A broad protein surface that mixes oily and charged side chains poses a chemical problem: a binder has to cover the hydrophobic groups without stranding the polar ones away from water. The surface here belongs to a DUF4268 domain-containing protein and is mostly helical, with rings and aliphatic chains lying among acids and bases. The binder is a helical minibinder of 80 residues.

Target sequence: MQVIDRARDYGFLGREFLVWLWYKSQTNQGRFSLGEAGEGELWFDCRVVLQSEEEGTEKVICMGEKSNLREARFALAEYKSVTEAMLKLIIGDDEWSFTLDSTWMNFRSFKTPKVVQDNDKDPEGLFYEKFQLIEKALSAMDFIYASFIKIRLSPEWSSEELPALVKWIKKGK

Starting binder: MLFDRLKIPFLPARHVALAELLAAAAEDGDPATEEEYDEALAEFLDPEDWEELALRRYSSIFEDNEEDYEYFKKYIERLR

All structures and binding outcomes here are computed, and none has experimental support. Each trial mutates the running best, which is at first the starting binder.

## Trial 1: positions 5 and 8

Applied to the starting binder, Arg5Leu + Ile8Glu is predicted to favor binding. Ile8, in a binder loop, lies against target Glu135 and Leu138, whereas Glu8 makes no lasting contact. In helix 1, Leu5 grazes target Glu135, which Arg5 does not. Binder Tyr58 also gains a hydrogen bond to that glutamate. The new bond may help, but neither mutation can be credited alone. Both are carried forward.

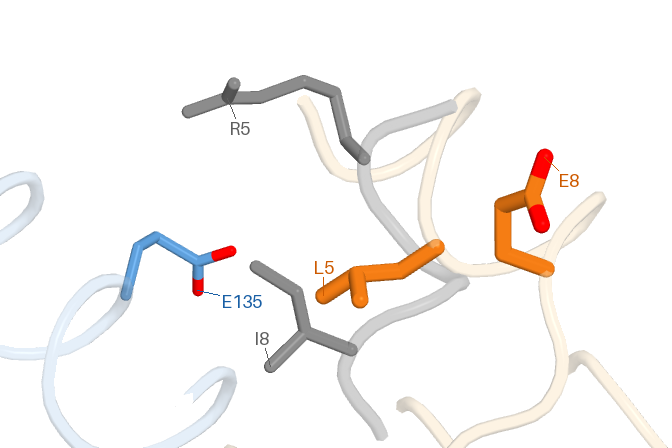
Arg5Leu + Ile8Glu near target Glu135, with the old binder laid onto the new pose, old side chains in gray, new ones in orange and target residues in blue. These views use one predicted model apiece and draw its polar contacts as dashes; some don't hold up in repeat predictions, and the text doesn't count them.

## Trial 2: positions 11 and 15

With Leu11Arg + His15Ile in place, the binder is predicted to underperform the running best. In helix 2, Leu11 rests on target Met105, Met141 and Tyr145, and its backbone hydrogen-bonds to Asp142. Arg11 trades these for contact and a salt bridge with Asp142. Binder His15 nestles against target Leu13, Met105 and Tyr145, hydrogen-bonding to Tyr145 and the Thr103 backbone, while Ile15 only brushes Leu13 and Tyr145. The salt bridge apparently cannot repay the combined losses, and the pair is dropped.

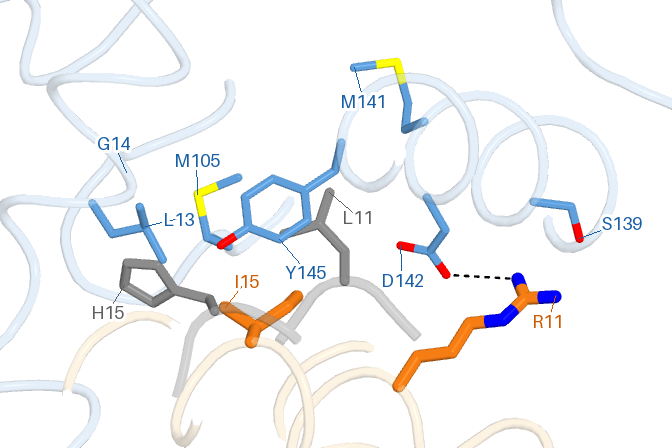
Leu11Arg + His15Ile with target Leu13, Met105, Met141, Asp142 and Tyr145.

## Trial 3: positions 32 and 67

The change is Ala32Met + Glu67Leu, and the modelled hold on the target is looser. Binder loop position 32 skims target Leu153 either way. In helix 5, Glu67 hardly reaches target Pro123, while Leu67 settles on Phe127 and Lys130. Binder Asp68, however, loses its contact with that phenylalanine and its salt bridge to that lysine. Leucine may be displacing a better-suited neighbor, a cost that new contacts from binder Phe62 and Asp64 seem not to offset. Neither mutation is tested alone or kept.

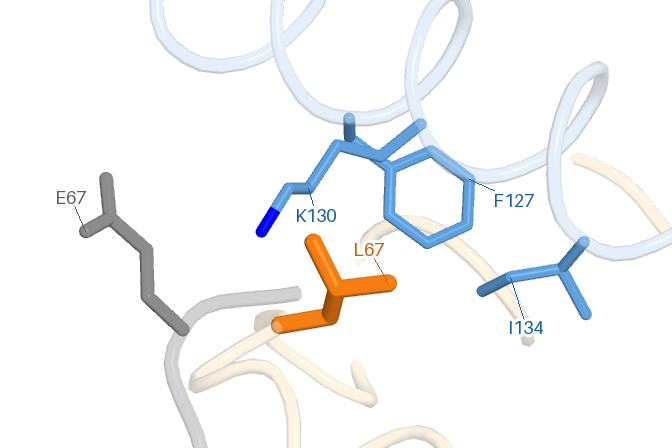
Glu67Leu beside target Phe127, Lys130 and Ile134, with the old binder laid onto the new pose.

## Trial 4: position 61

For Ile61Arg, predicted binding is greatly weakened relative to the running best. Ile61, in helix 4, sits in a hydrophobic cluster formed by target Phe107, Phe110, Ile134 and Leu138. The arginine variant cannot be placed reliably on the target, so its contacts are unknown. A long, charged side chain is probably hard to bury among these oily groups. Ile61 stays.

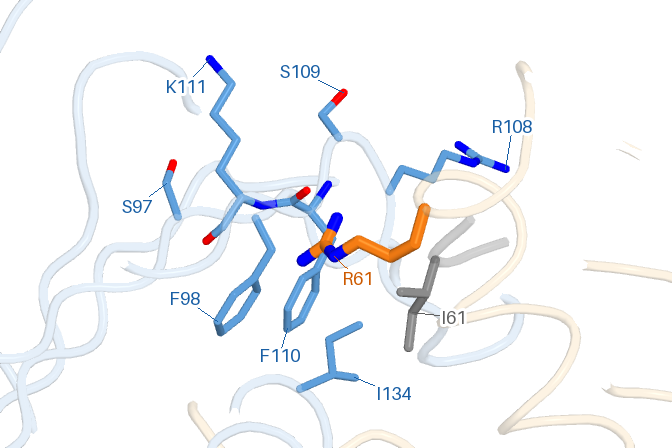
Ile61Arg, laid onto the earlier design's pose, near target Arg108, Phe110 and Ile134.

## Trial 5: position 61

Applied to the running best, Ile61His is predicted to disfavor binding strongly. Histidine still meets target Phe107, Phe110 and Ile134 but misses Leu138. Binder Leu2 and Leu5 gain contacts, while binder Arg78 loses its salt bridge to target Glu124. Taken with the arginine result, this suggests that the cluster needs an aliphatic partner and accepts polar nitrogens poorly. The mutation is discarded.

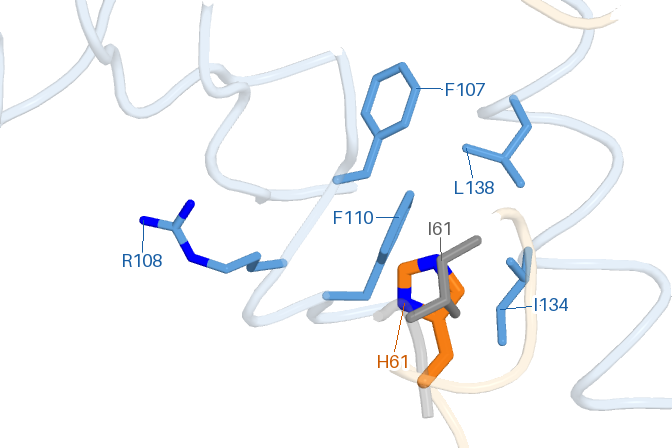
Ile61His among target Phe107, Phe110, Ile134 and Leu138.

## Trial 6: position 20

With Glu20Pro in place, the binder roughly matches the running best in predicted binding. Glu20, in helix 2, forms a salt bridge with target Arg6 and leans on Tyr10, and proline keeps only the tyrosine contact. Nearby contacts shuffle, and binder His15 loses its hydrogen bond to target Tyr145. The contacts do not explain why these losses, and a residue that usually strains helices, cost so little. Glu20 is retained.

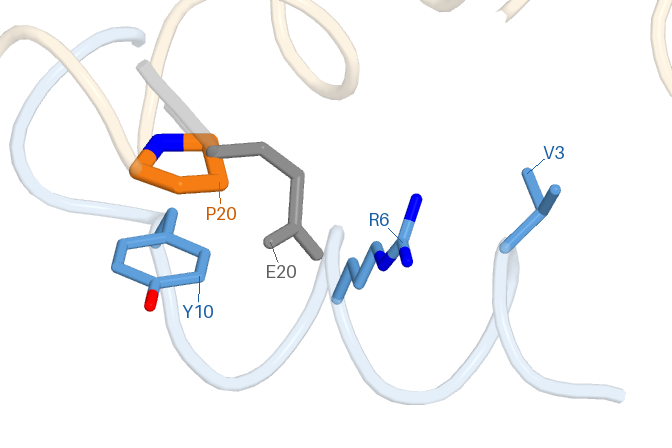
Glu20Pro with target Val3, Arg6 and Tyr10.

## Trial 7: position 57

The change is Arg57Phe, and the computed hold is neither tighter nor looser. Arg57, in helix 4, touches target Leu138 and forms a salt bridge with Asp142. Phenylalanine keeps Leu138 and adds the target's strand residues Asn106 and Phe107. Meanwhile binder Arg14 takes over the salt bridge, which may be why removing the charge is tolerated. The running best keeps Arg57.

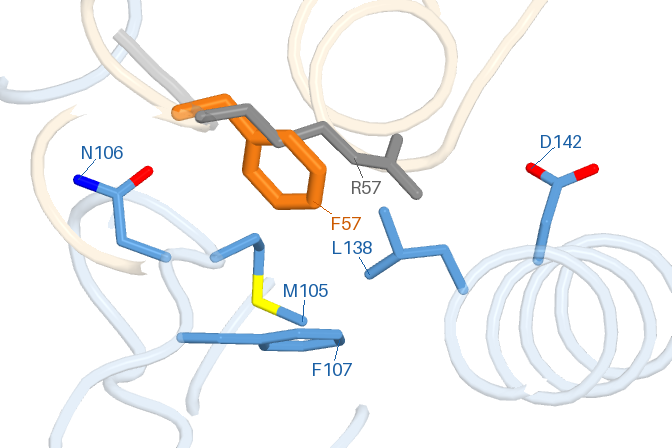
Arg57Phe with target Asn106, Phe107, Leu138 and Asp142.

## Trial 8: position 71

For Tyr71Arg, predicted binding is improved relative to the running best. Tyr71, in helix 5, covers target Pro123, Glu124 and Phe127, whereas arginine holds only Phe127 in this model. The smaller footprint does not explain the gain. A positive charge might suit the neighborhood of the target's Glu124, although no salt bridge to it appears here. Arg71 is carried forward.

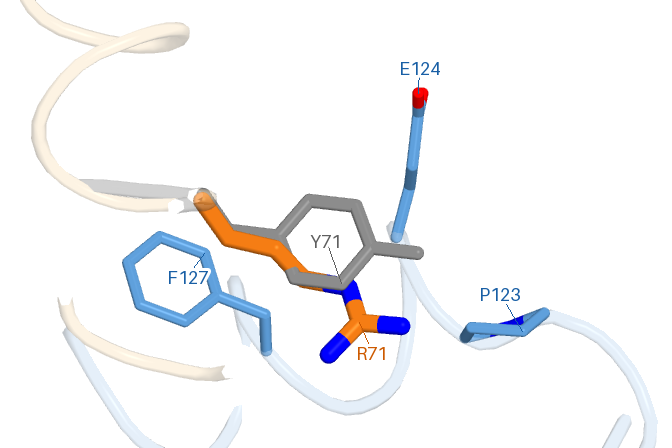
Tyr71Arg beside target Pro123, Glu124 and Phe127.

## Trial 9: positions 11 and 15

Applied to the running best, Leu11Gln + His15Gln is expected to disfavor binding sharply. Gln11 keeps none of leucine's contacts with target Met105, Met141, Asp142 and Tyr145. Gln15 only grazes target Phe12, Met105 and Tyr145 and makes neither of histidine's hydrogen bonds. Flexible amides seem poor substitutes for an oily side chain and a rigid, hydrogen-bonding ring, though their separate costs are unknown. Both are dropped.

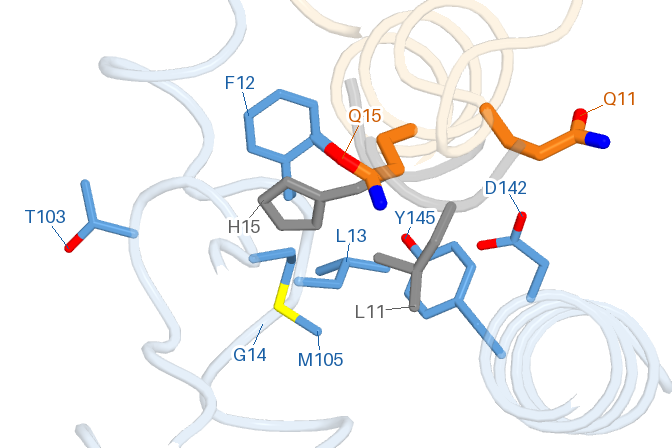
Leu11Gln + His15Gln with target Phe12, Thr103, Met105, Asp142 and Tyr145.

## Trial 10: position 14

With Arg14Met in place, the binder is predicted to outperform the running best. Arg14, in helix 2, lies along target Tyr145 and Ile149. Methionine keeps both and extends to Asp142 and Ala146 on the same target helix. Elsewhere, binder Leu22 picks up target Leu13, and binder Leu45 picks up target Val3. A flexible, uncharged chain probably fits this largely nonpolar stretch better than a guanidinium group does. Met14 joins the running best.

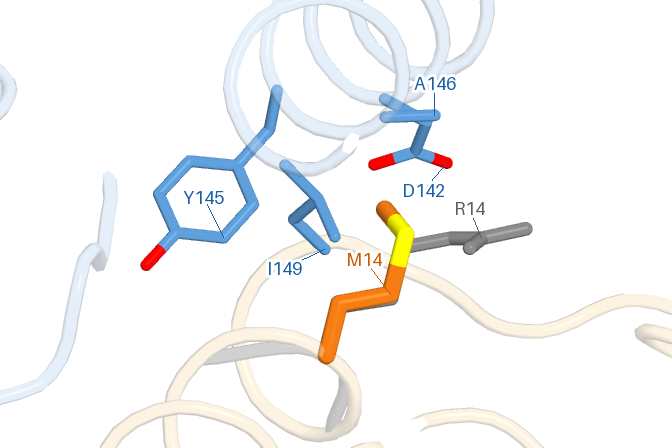
Arg14Met against target Asp142, Tyr145, Ala146 and Ile149.

## Trial 11: position 18

The change is Leu18Phe, and the predicted hold stays about the same. Leu18, in helix 2, spans target Leu13 and Leu153, and the larger ring also reaches Ile149 and Arg152. There seems to be room for either hydrophobic residue, but the added contact brings no clear benefit. Leu18 stays.

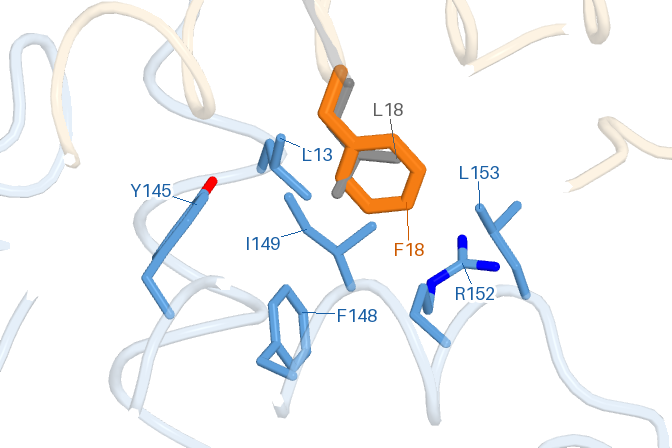
Leu18Phe among target Leu13, Ile149, Arg152 and Leu153.

## Trial 12: position 57

For Arg57Tyr, computed binding is weakened relative to the running best. Tyrosine rests on target Phe107 and Leu138 but gives up the salt bridge to Asp142, and binder His15, Leu45 and Leu53 lose contacts too. Phenylalanine is tolerated here in trial 7, where binder Arg14 can take over the bridge, but Met14 cannot do that. The different background may therefore matter as much as the added hydroxyl. Arg57 remains.

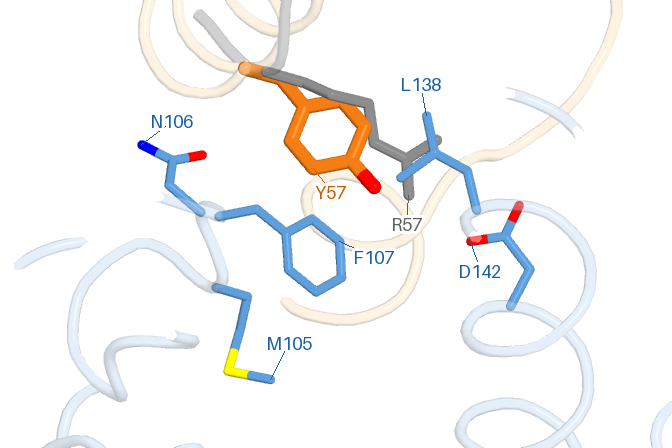
Arg57Tyr with target Phe107, Leu138 and Asp142.

## Trial 13: position 37

Applied to the running best, Tyr37Phe is predicted to be binding-neutral. Both rings, projecting from helix 3, lie against target Ile149 and Leu153, so the hydroxyl appears dispensable. Binder His15, Leu45 and Leu53 lose the same contacts as in trial 12, which suggests that those losses alone need not be costly. Tyr37 is kept.

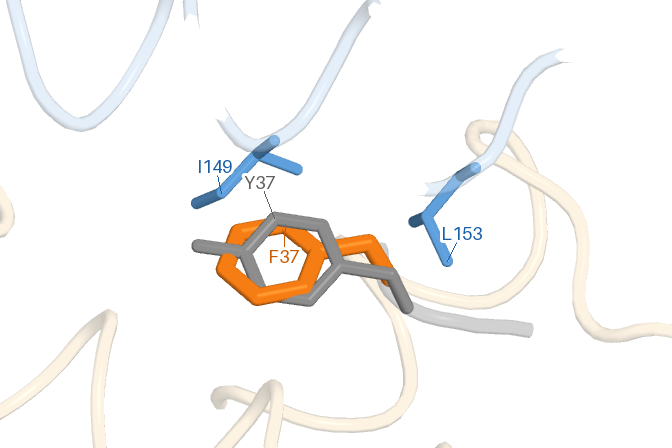
Tyr37Phe against target Ile149 and Leu153.

## Trial 14: position 10

With Phe10Ser in place, the binder is expected to perform much like the running best. This binder loop position only skims target Asp142, whether it carries a large ring or a small hydroxyl. Despite minor contact shifts elsewhere, the side chain seems to contribute little to the interface. The mutation is not adopted.

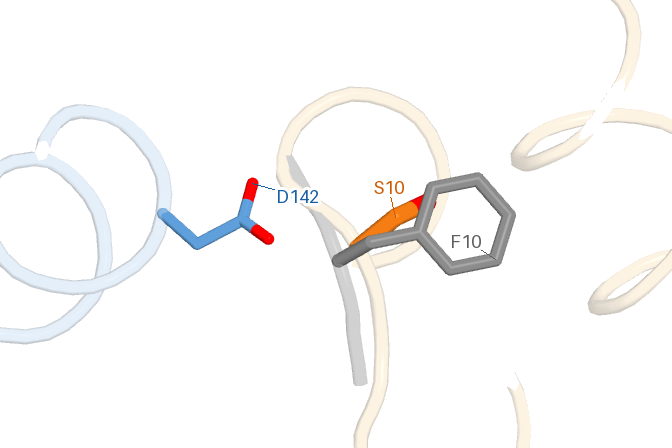
Phe10Ser near target Asp142.

## Trial 15: position 49

The change is Asp49Tyr, and the modelled hold is much looser. Asp49, in helix 4, has no stable target contact in the running best, and tyrosine just brushes target Arg8. Binder Leu22 and Leu45 lose target Leu13 and Val3 respectively, while binder Arg71 gains a salt bridge to target Glu124. These shifts hardly explain so large a drop. The aspartate may support the binder's own helix or complement the target's nearby arginines, and it stays.

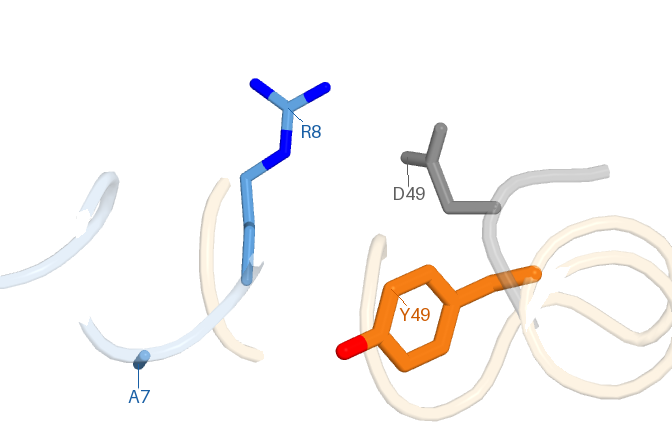
Asp49Tyr near target Ala7 and Arg8, with the old binder laid onto the new pose.

## Trial 16: positions 11 and 22

For Leu11Gln + Leu22Val, predicted binding is greatly weakened relative to the running best. Gln11 loses the target's Met105 and Met141 and retains only glancing contact with Asp142 and Tyr145. Farther along helix 2, Leu22 reaches target Phe12, Leu13 and Arg152, whereas the shorter valine meets only Leu153. Every variant lacking Leu11 is predicted to fare worse, which points to a need for hydrophobic bulk there, but each also carries a second mutation. The pair is dropped.

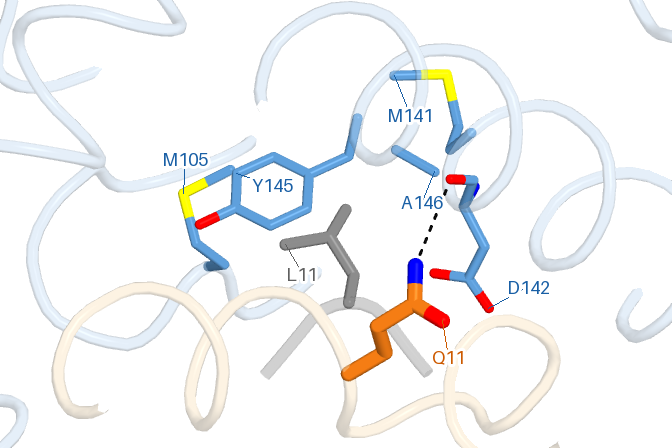
Leu11Gln with target Met105, Met141, Asp142 and Tyr145.

## Trial 17: position 19

Applied to the running best, Ala19Val is binding-neutral in the prediction. Ala19, in helix 2, tucks against target Tyr10 and Leu13, while valine makes only light contact with Leu13 and Gly14. Binder His15 and Leu18 also lose target Leu13, and binder Leu21 gains target Leu153. The branched side chain may nudge the helix into a different but comparable fit. Ala19 is retained.

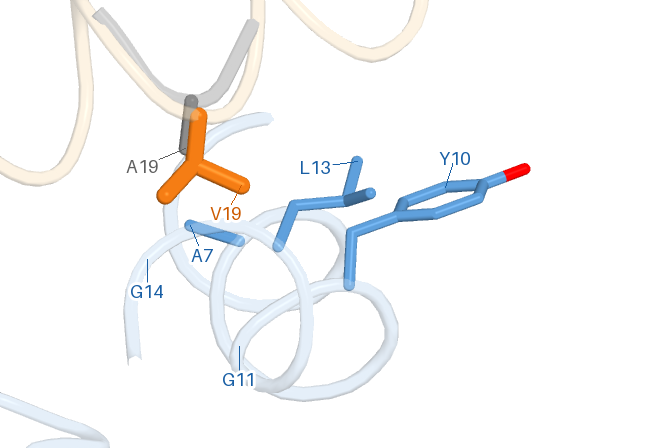
Ala19Val with target Tyr10, Leu13 and Gly14.

## The final design

The overall best is the design from trial 10, carrying Arg5Leu + Ile8Glu + Arg14Met + Tyr71Arg. It is predicted to bind far better than the starting binder, and its interface is modelled with confidence.

Final binder: MLFDLLKEPFLPAMHVALAELLAAAAEDGDPATEEEYDEALAEFLDPEDWEELALRRYSSIFEDNEEDYERFKKYIERLR

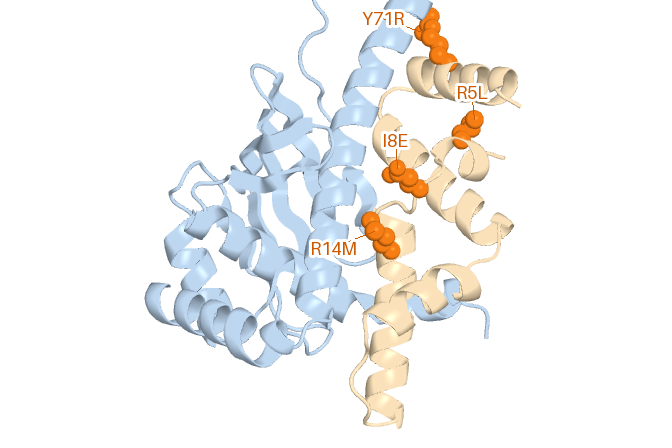
The whole final complex, with the target in pale blue, the binder in pale orange and the side chains that differ from the start as orange spheres.

## What this target wants

The predictions favor hydrophobic coverage of two target regions. Around the target's Leu13, Met105, Tyr145 and Ile149, they favor methionine over arginine at binder position 14. They also favor leucine at 11 and 22 and a hydrogen-bonding histidine at 15, although these are tested only in pairs. At the target's Phe110, Ile134 and Leu138, they favor the aliphatic Ile61. Beside it, binder Tyr58, Phe62, Phe72 and Tyr75 cover target Phe127 and Phe131, but their importance is untested.

Among charged binder residues, the predictions favor arginine at 71, aspartate at 49, and apparently a partner for target Asp142, here Arg57. The salt bridge from binder Asp68 to target Lys130 also looks worth preserving. Binder positions 10, 18, 19, 20 and 37 tolerate the substitutions tried, without gain.

The changes to avoid, on these predictions, are polar or charged residues at 61, replacing Leu11 together with His15 or Leu22, and tyrosine at 49. Extra contact alone is a poor guide, since Phe18 touches more of the target for no predicted benefit, while Arg71 touches less and improves the prediction.